# Side-chain replacements at a nanobody interface with a phage DNA ligase

Target, a DNA ligase (possibly a single domain of it) from an unclassified Caudoviricetes phage: MAQRTLFSRPSGPKVSKPIKRRPKVQLDREVLELINRRQRQILVHSNLYYRQNVNLITDAQYDRWSHQLYDLIQDHPKEFRKSAWYEAFRTFDGNTGMGLPYTDPWVEGTATHLLKISGGQPT

Starting binder, a 116-residue nanobody: QVQLQESGGGLVQAGGSLRLSCAASGNTSSILVMGWYRQAPGKEREFVAGISSVGTNYADSVKGRFTISRDNAKNTVYLQMNSLKPEDTAVYYCAAVDEDNFKAYWGQGTQVTVSS

A model of the two together, with the target as the first chain:
Amino acid sequence: MAQRTLFSRPSGPKVSKPIKRRPKVQLDREVLELINRRQRQILVHSNLYYRQNVNLITDAQYDRWSHQLYDLIQDHPKEFRKSAWYEAFRTFDGNTGMGLPYTDPWVEGTATHLLKISGGQPT
Amino acid sequence: QVQLQESGGGLVQAGGSLRLSCAASGNTSSILVMGWYRQAPGKEREFVAGISSVGTNYADSVKGRFTISRDNAKNTVYLQMNSLKPEDTAVYYCAAVDEDNFKAYWGQGTQVTVSS
Repeated sequence: MAQRTLFSRPSGPKVSKPIKRRPKVQLDREVLELINRRQRQILVHSNLYYRQNVNLITDAQYDRWSHQLYDLIQDHPKEFRKSAWYEAFRTFDGNTGMGLPYTDPWVEGTATHLLKISGGQPT
Repeated sequence: QVQLQESGGGLVQAGGSLRLSCAASGNTSSILVMGWYRQAPGKEREFVAGISSVGTNYADSVKGRFTISRDNAKNTVYLQMNSLKPEDTAVYYCAAVDEDNFKAYWGQGTQVTVSS
């Protein structure tokens, strides 16, 4: 075990440049995008189900996405905190969309657009 | 990221049949719904038929005459149009909505002309 007093810093000294990222800025972009996608999907299909009495996916598919989103939130807290619907999903348990903000104007507009394309009728 | 290509339009006599096809390419695994719209000159574009994983829907004016179907292996949606009437004359558009962003995609349209 040789000990040398070396000035071998791994790199040059810090330079006066803007902070590029916090140390945890290494977000998994694919995971973040997946969380955002599942949030949108759960919100839109909850609106269709609870507000419009229409389904465009099966119950099994909705449940699968709900469970996946719950797992993603638990496994990836850094990405979840950066997600578009973070506040809405903080207490989400993966079981139901009933307490989610599926009446948000974007969600309702999106769900209504889907009904127009699919030929569904709000009841 | 989804491209739609219609085909099968043309001229047909009243009472005849046509089958339209809409081939999807690109990120087709994310398609939530597909459907057909039509637009006659001077009219608004109107819904004709739609298909999703939970079933099909039809405009009242085409029920019993038109059938929408999907071939998942070919990523293609069909519109079988039977008992055609002059009122069915229009440009027929295929549409799809993806489940990732709920973005709508439209084809270029195919002309269907039903002569008396």

The site comprised a helical face of the target (R37, R40, Q41, V44, H45 and W65), the N55–T58 loop, and a helix running through T110 to S118, followed by G119. Residues are numbered sequentially along each chain, without an antibody scheme. Every structure and binding effect described here was computed, and none was measured. Each variant was built on, and compared with, the working design, the best obtained up to that point.

## The edge of the H113–S118 helix

A104S replaced a CDR3 alanine that only grazed target H113. Computed binding went up, and the replacement was retained. The serine formed a hydrogen bond to H113, suggesting that a small hydroxyl suited this polar neighbour.

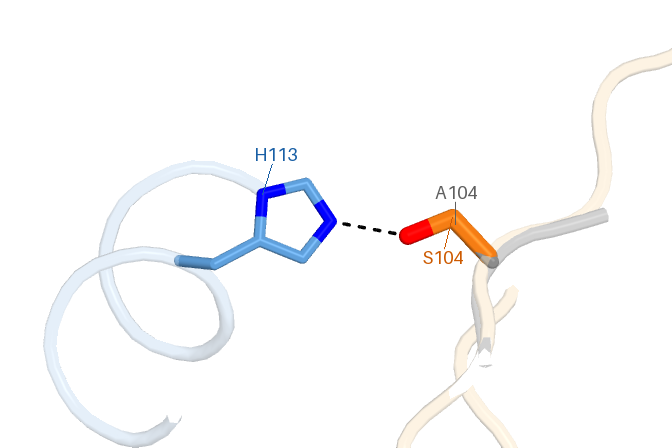
A104S beside target H113, with the old side chain in gray, the new one in orange and target residues in blue. Only one of the repeated predictions is pictured each time, with dashes for its possible hydrogen bonds; some don't hold up in repeat predictions, and the text doesn't count them.

In CDR2, G50E replaced a glycine in marginal contact with target S118. Predicted affinity fell sharply. The glutamate scarcely reached target I117, while binder V33 lost its packing and binder N57 its hydrogen bond to the S118 backbone. A long, charged side chain probably crowded these neighbours.

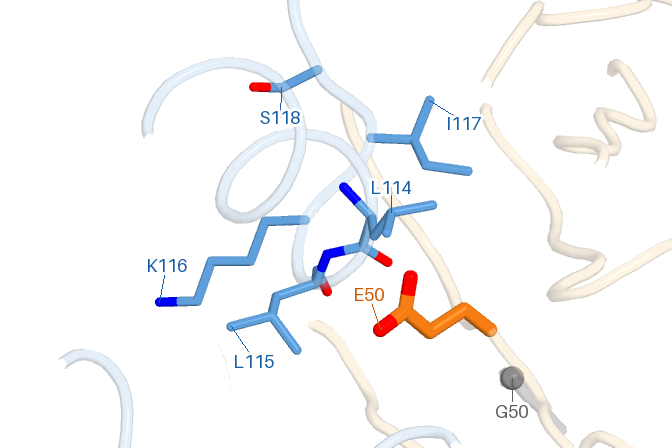
G50E with target residues L114 to S118.

## The R40–L114 surface and the L56 loop

F102Q removed a CDR3 ring that packed against target R40, Q41, V44, T110 and L114. The variant scored far below the working design. No reliable pose was obtained, but a flexible amide was presumably a poor substitute for a broad nonpolar surface bridging two helices.

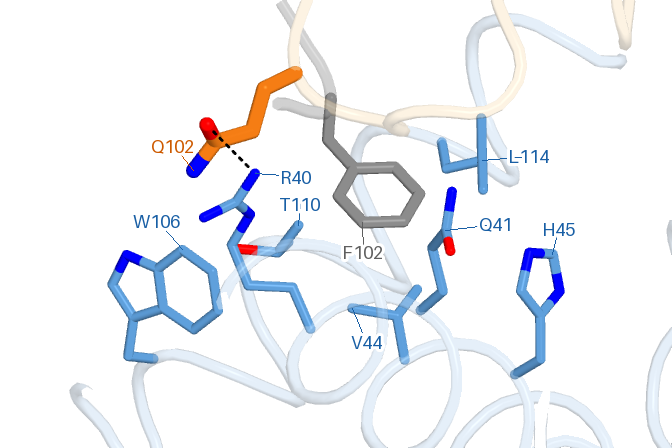
F102Q among target R40, Q41, V44, T110 and L114.

V33D/S53K/F102Y altered that ring together with V33, which lay against target L56, I117 and S118, and S53, which hydrogen-bonded to the L56 backbone. Predicted binding was greatly reduced. The model could not place the binder with confidence. A charge beside nonpolar residues may have been costly, although the effect of each replacement remained unknown.

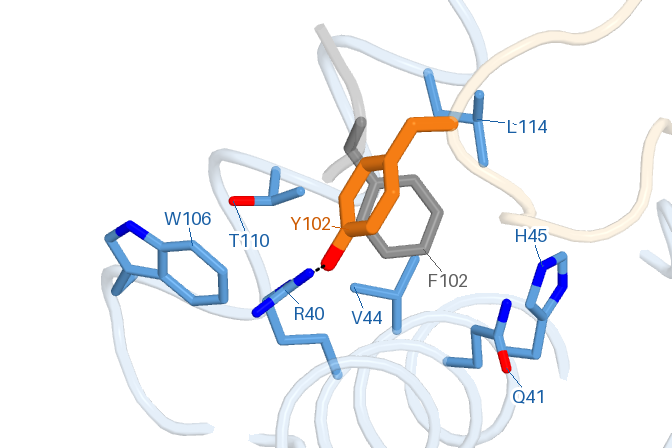
F102Y with target R40, Q41, V44, T110 and L114.

V33Y/S53F/N57S changed the same valine and serine, along with N57, which bonded to the target S118 backbone and packed against G119. Computed binding went down steeply. The pose shifted: Y33 bonded to the target I117 backbone and F53 rested on I57, but S57 hardly met S118, and binder Y37 lost its bond to the K116 backbone. The two added rings may have displaced the binder.

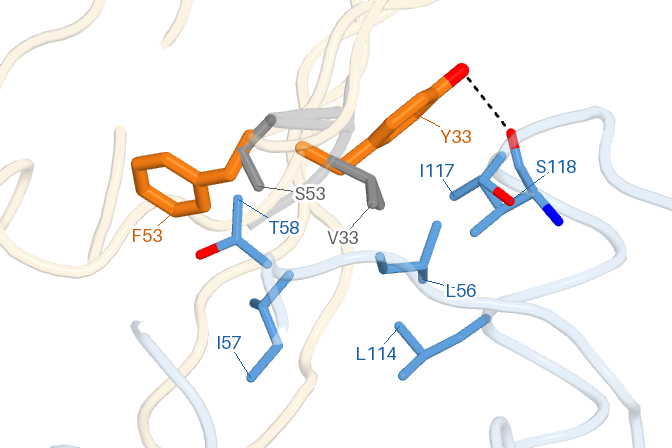
V33Y and S53F near target L56, I57, I117 and S118.

S53L/D100T/F102V replaced the serine bonded to target L56, the aspartate that formed a salt bridge with target R37, and the bridging phenylalanine. Predicted affinity again fell by a wide margin. With no dependable pose, the loss could not be assigned, though shrinking the ring was a plausible contributor.

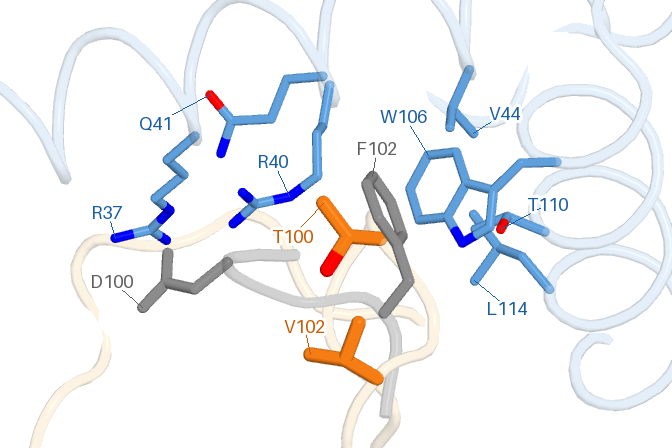
F102V and D100T with target R37, R40, V44 and L114.

## The periphery of the site

N57D changed only the asparagine that contacted target S118 and G119. Predicted binding was reduced. The aspartate still packed against G119 but made no bond to the S118 backbone, probably because a carboxylate, unlike an amide, cannot donate a hydrogen bond.

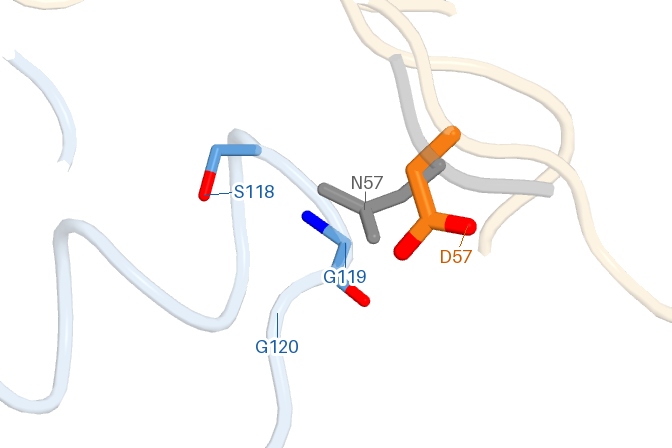
N57D beside target S118, G119 and G120.

D100E lengthened the acid paired with target R37, at a position that also made a backbone hydrogen bond to R40. The variant scored level with the working design and was not adopted. Glutamate kept that bond and the packing on R37 but lost the salt bridge, which therefore seemed to contribute little.

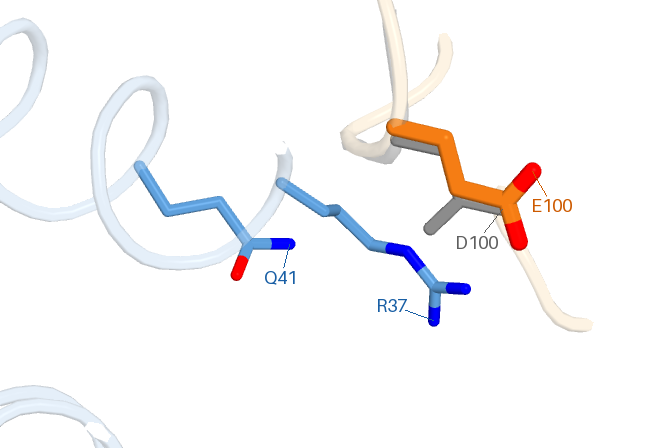
D100E with target R37 and Q41.

S29D introduced a charge at a CDR1 position with no persistent target contact. Predicted binding was essentially unchanged, and serine stayed. The aspartate likewise found no partner, consistent with a position outside the interface.

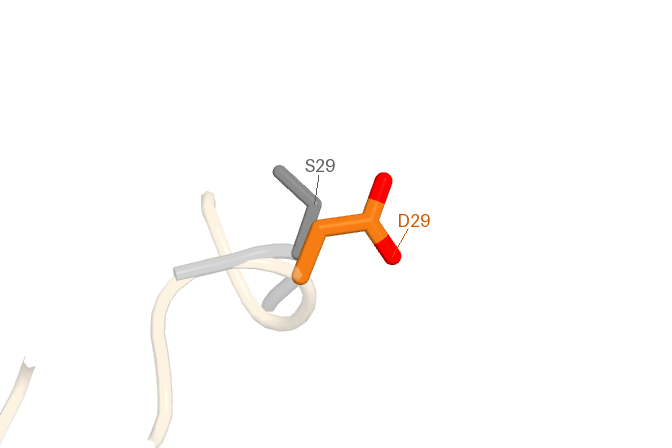
M34V's CDR1 neighbour S29D, with no target residue close enough to be drawn.

M34V replaced another CDR1 residue that lacked a steady contact. Predicted affinity rose, and V34 joined S104 in the working design. The valine only brushed target I117, while binder S104 gained packing against H113. These small changes did not clearly explain the gain, which may have been indirect.

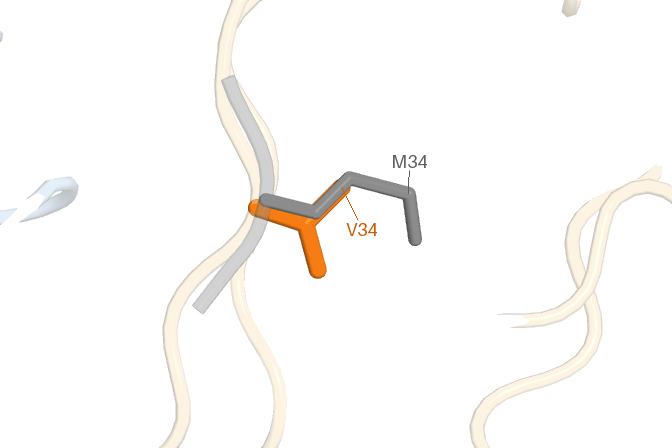
M34V, with no target residue near enough to be shown.

## CDR3 and CDR2 against the helices and loop

F102L substituted a smaller aliphatic side chain for the ring spanning target R40, Q41, V44, T110 and L114. Computed binding went down markedly. Leucine no longer reached Q41 or L114; binder L32 also lost its packing, and binder N101 its bond to R40. Hydrophobicity alone was apparently insufficient without the ring's size and flat shape.

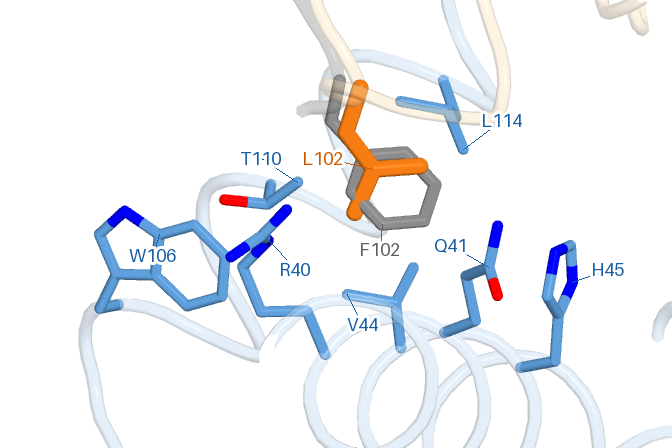
F102L among target R40, Q41, V44, T110 and L114.

S104L replaced the serine lying against target H113. The variant scored below the working design. Leucine packed on both H113 and I117, but binder A95 and framework W106 lost their contacts with I117. The larger side chain, which could offer H113 no hydroxyl, seemed to displace existing packing.

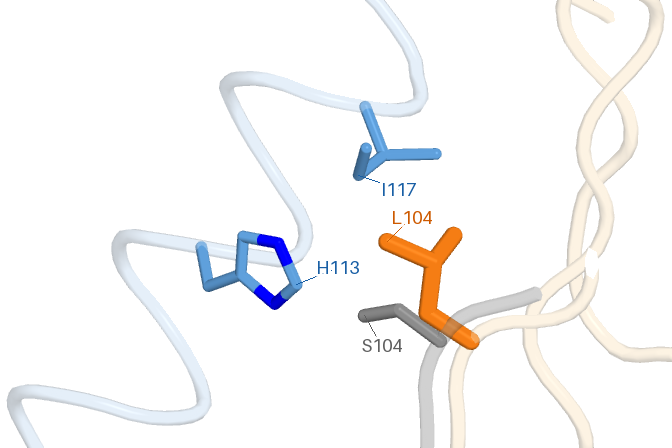
S104L beside target H113 and I117.

S53M/N57Y/A95W enlarged the two CDR2 residues bonded to the target backbone at L56 and S118, and an alanine resting on target I117. Predicted binding was severely reduced. M53 packed on target I57 and W95 on I117 and S118, whereas Y57 made only glancing contacts. Both backbone bonds disappeared, as did the packing of binder V33, S104 and W106, suggesting too much combined bulk.

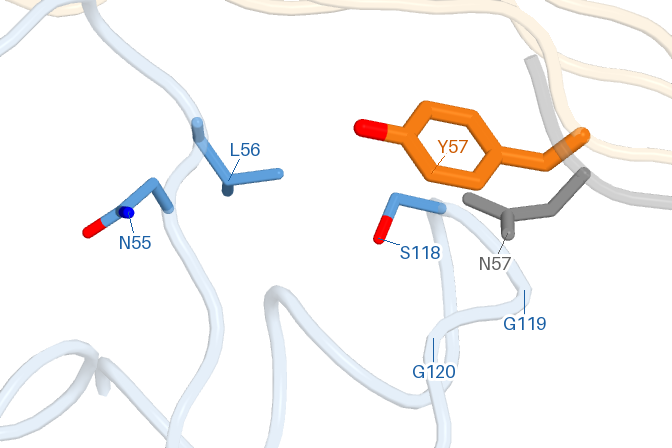
N57Y near target N55, L56, S118 and G119.

V54T/N101Q/F102E changed the valine covering target L56, I57 and T58, the asparagine bonded to target R40, and the phenylalanine. Predicted affinity fell substantially. T54 gained a bond to the target N55 backbone and Q101 one to H45, but E102 made only faint contact with the target's W106. Binder D100 switched its salt bridge from R37 to R40. New polar contacts probably could not offset the missing ring, although the replacements were not separated.

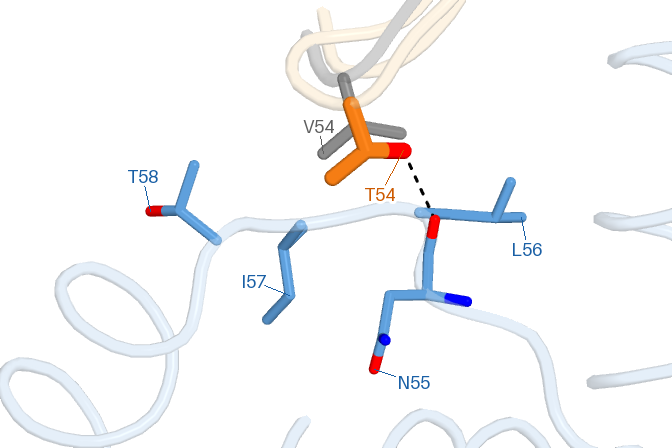
V54T against target N55, L56, I57 and T58.

V33Q/V54N/N101W placed amides where valines had met target I117 and S118 and the L56–T58 loop, and a tryptophan where asparagine had bonded to target R40. The variant scored far below the working design. Its pose was uncertain, so the contacts offered no explanation; lost nonpolar packing was one possibility.

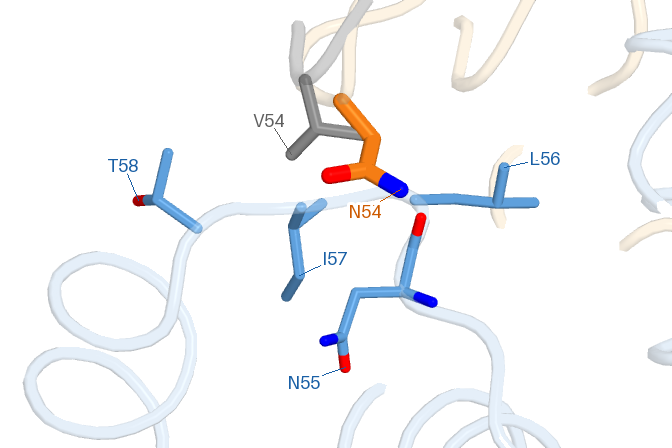
V54N, laid onto the earlier design's pose, with target N55 to T58.

## Around H45 and S118

L32V shortened a CDR1 leucine packed against target H45 and L114. Predicted binding was about the same, so leucine remained. Valine touched both only lightly, but binder S52 gained packing on target L56 and binder E99 a hydrogen bond to H45, which may have compensated.

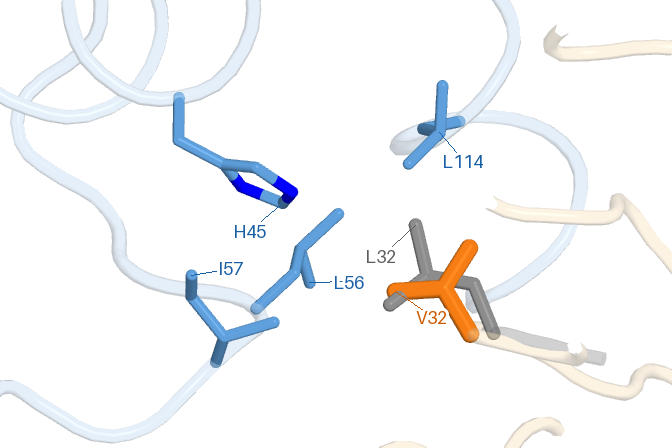
L32V with target H45, L56, I57 and L114.

G50H introduced a ring at the glycine that grazed target I117 and S118. Computed binding went down sharply. Histidine packed on S118 and bonded to its backbone, yet binder N57 lost its own bond there, Y37 its bond to target K116, and V33 its packing on I117. As with glutamate, the space seemed too confined for a large side chain.

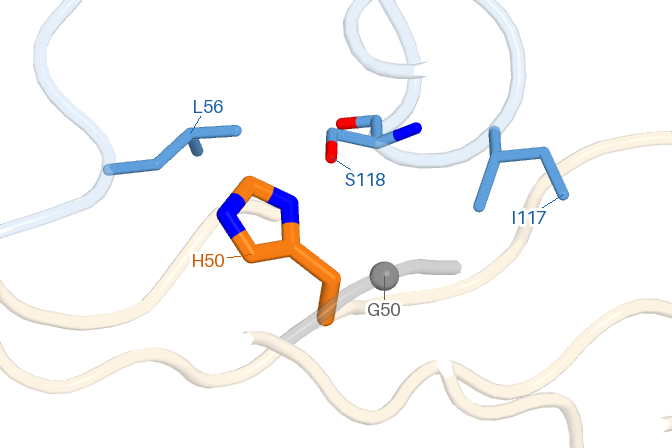
G50H near target L56, I117 and S118.

L32V/G50A/E99Q combined replacements of the leucine on target H45 and L114, the glycine beside S118, and a glutamate that packed on target W65 and made a backbone bond to Q41. Predicted binding was improved, and all three were retained. V32 packed on target L56 and L114, and A50 on S118. Q99 kept the glutamate's contacts and added a bond to H45, while binder N57 lost its packing on G119. Since L32V alone had been neutral, the gain plausibly involved a well-fitting methyl at 50, the amide at 99, or the combination.

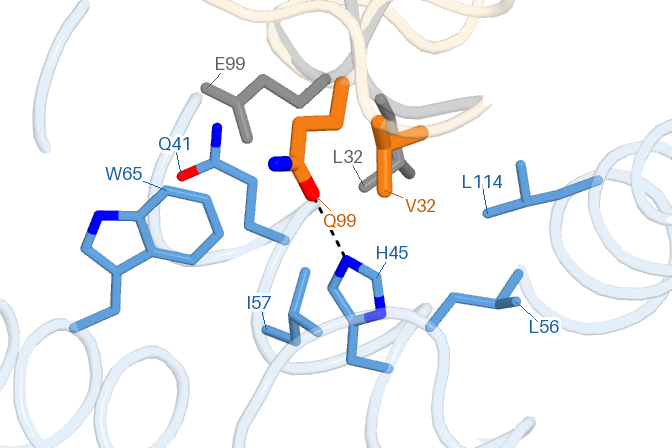
L32V and E99Q with target Q41, H45, L56, W65 and L114.

## What the predictions favored

The best design carried L32V/M34V/G50A/E99Q/A104S. It had a confidently modelled interface, and its predicted affinity was far above that of the starting nanobody.

Final sequence: QVQLQESGGGLVQAGGSLRLSCAASGNTSSIVVVGWYRQAPGKEREFVAAISSVGTNYADSVKGRFTISRDNAKNTVYLQMNSLKPEDTAVYYCAAVDQDNFKSYWGQGTQVTVSS

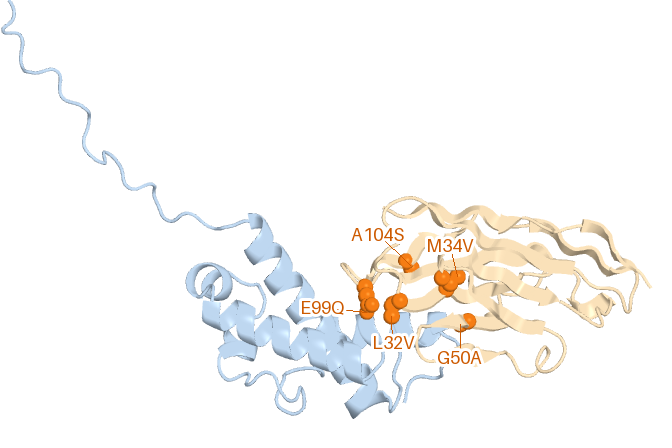
The final complex, with the target in pale blue, the binder in pale orange and side chains differing from the start as orange spheres.

The predictions favored phenylalanine at binder position 102, between target R40, V44, T110 and L114; every variant lacking it scored far lower. Target I117 and S118 were covered by binder V33, Y37, F47, V97 and W106, with Y37 and the amide of N57 bonding to the target backbone. Binder V54 covered the L56–T58 loop, although positions 33 and 54 were only ever changed in combinations.

The computed preferences around these contacts were for modest side chains: serine at 104 facing target H113, valine at 34, and glycine or alanine at 50. Glutamine at 99 suited target H45 and W65 as part of a combined change. Binder positions 29, 32 and 100 tolerated the single replacements tried. The models argued against large residues at 50 or 104, an acid at 57, and new contacts gained at the expense of the existing bonds to the target backbone.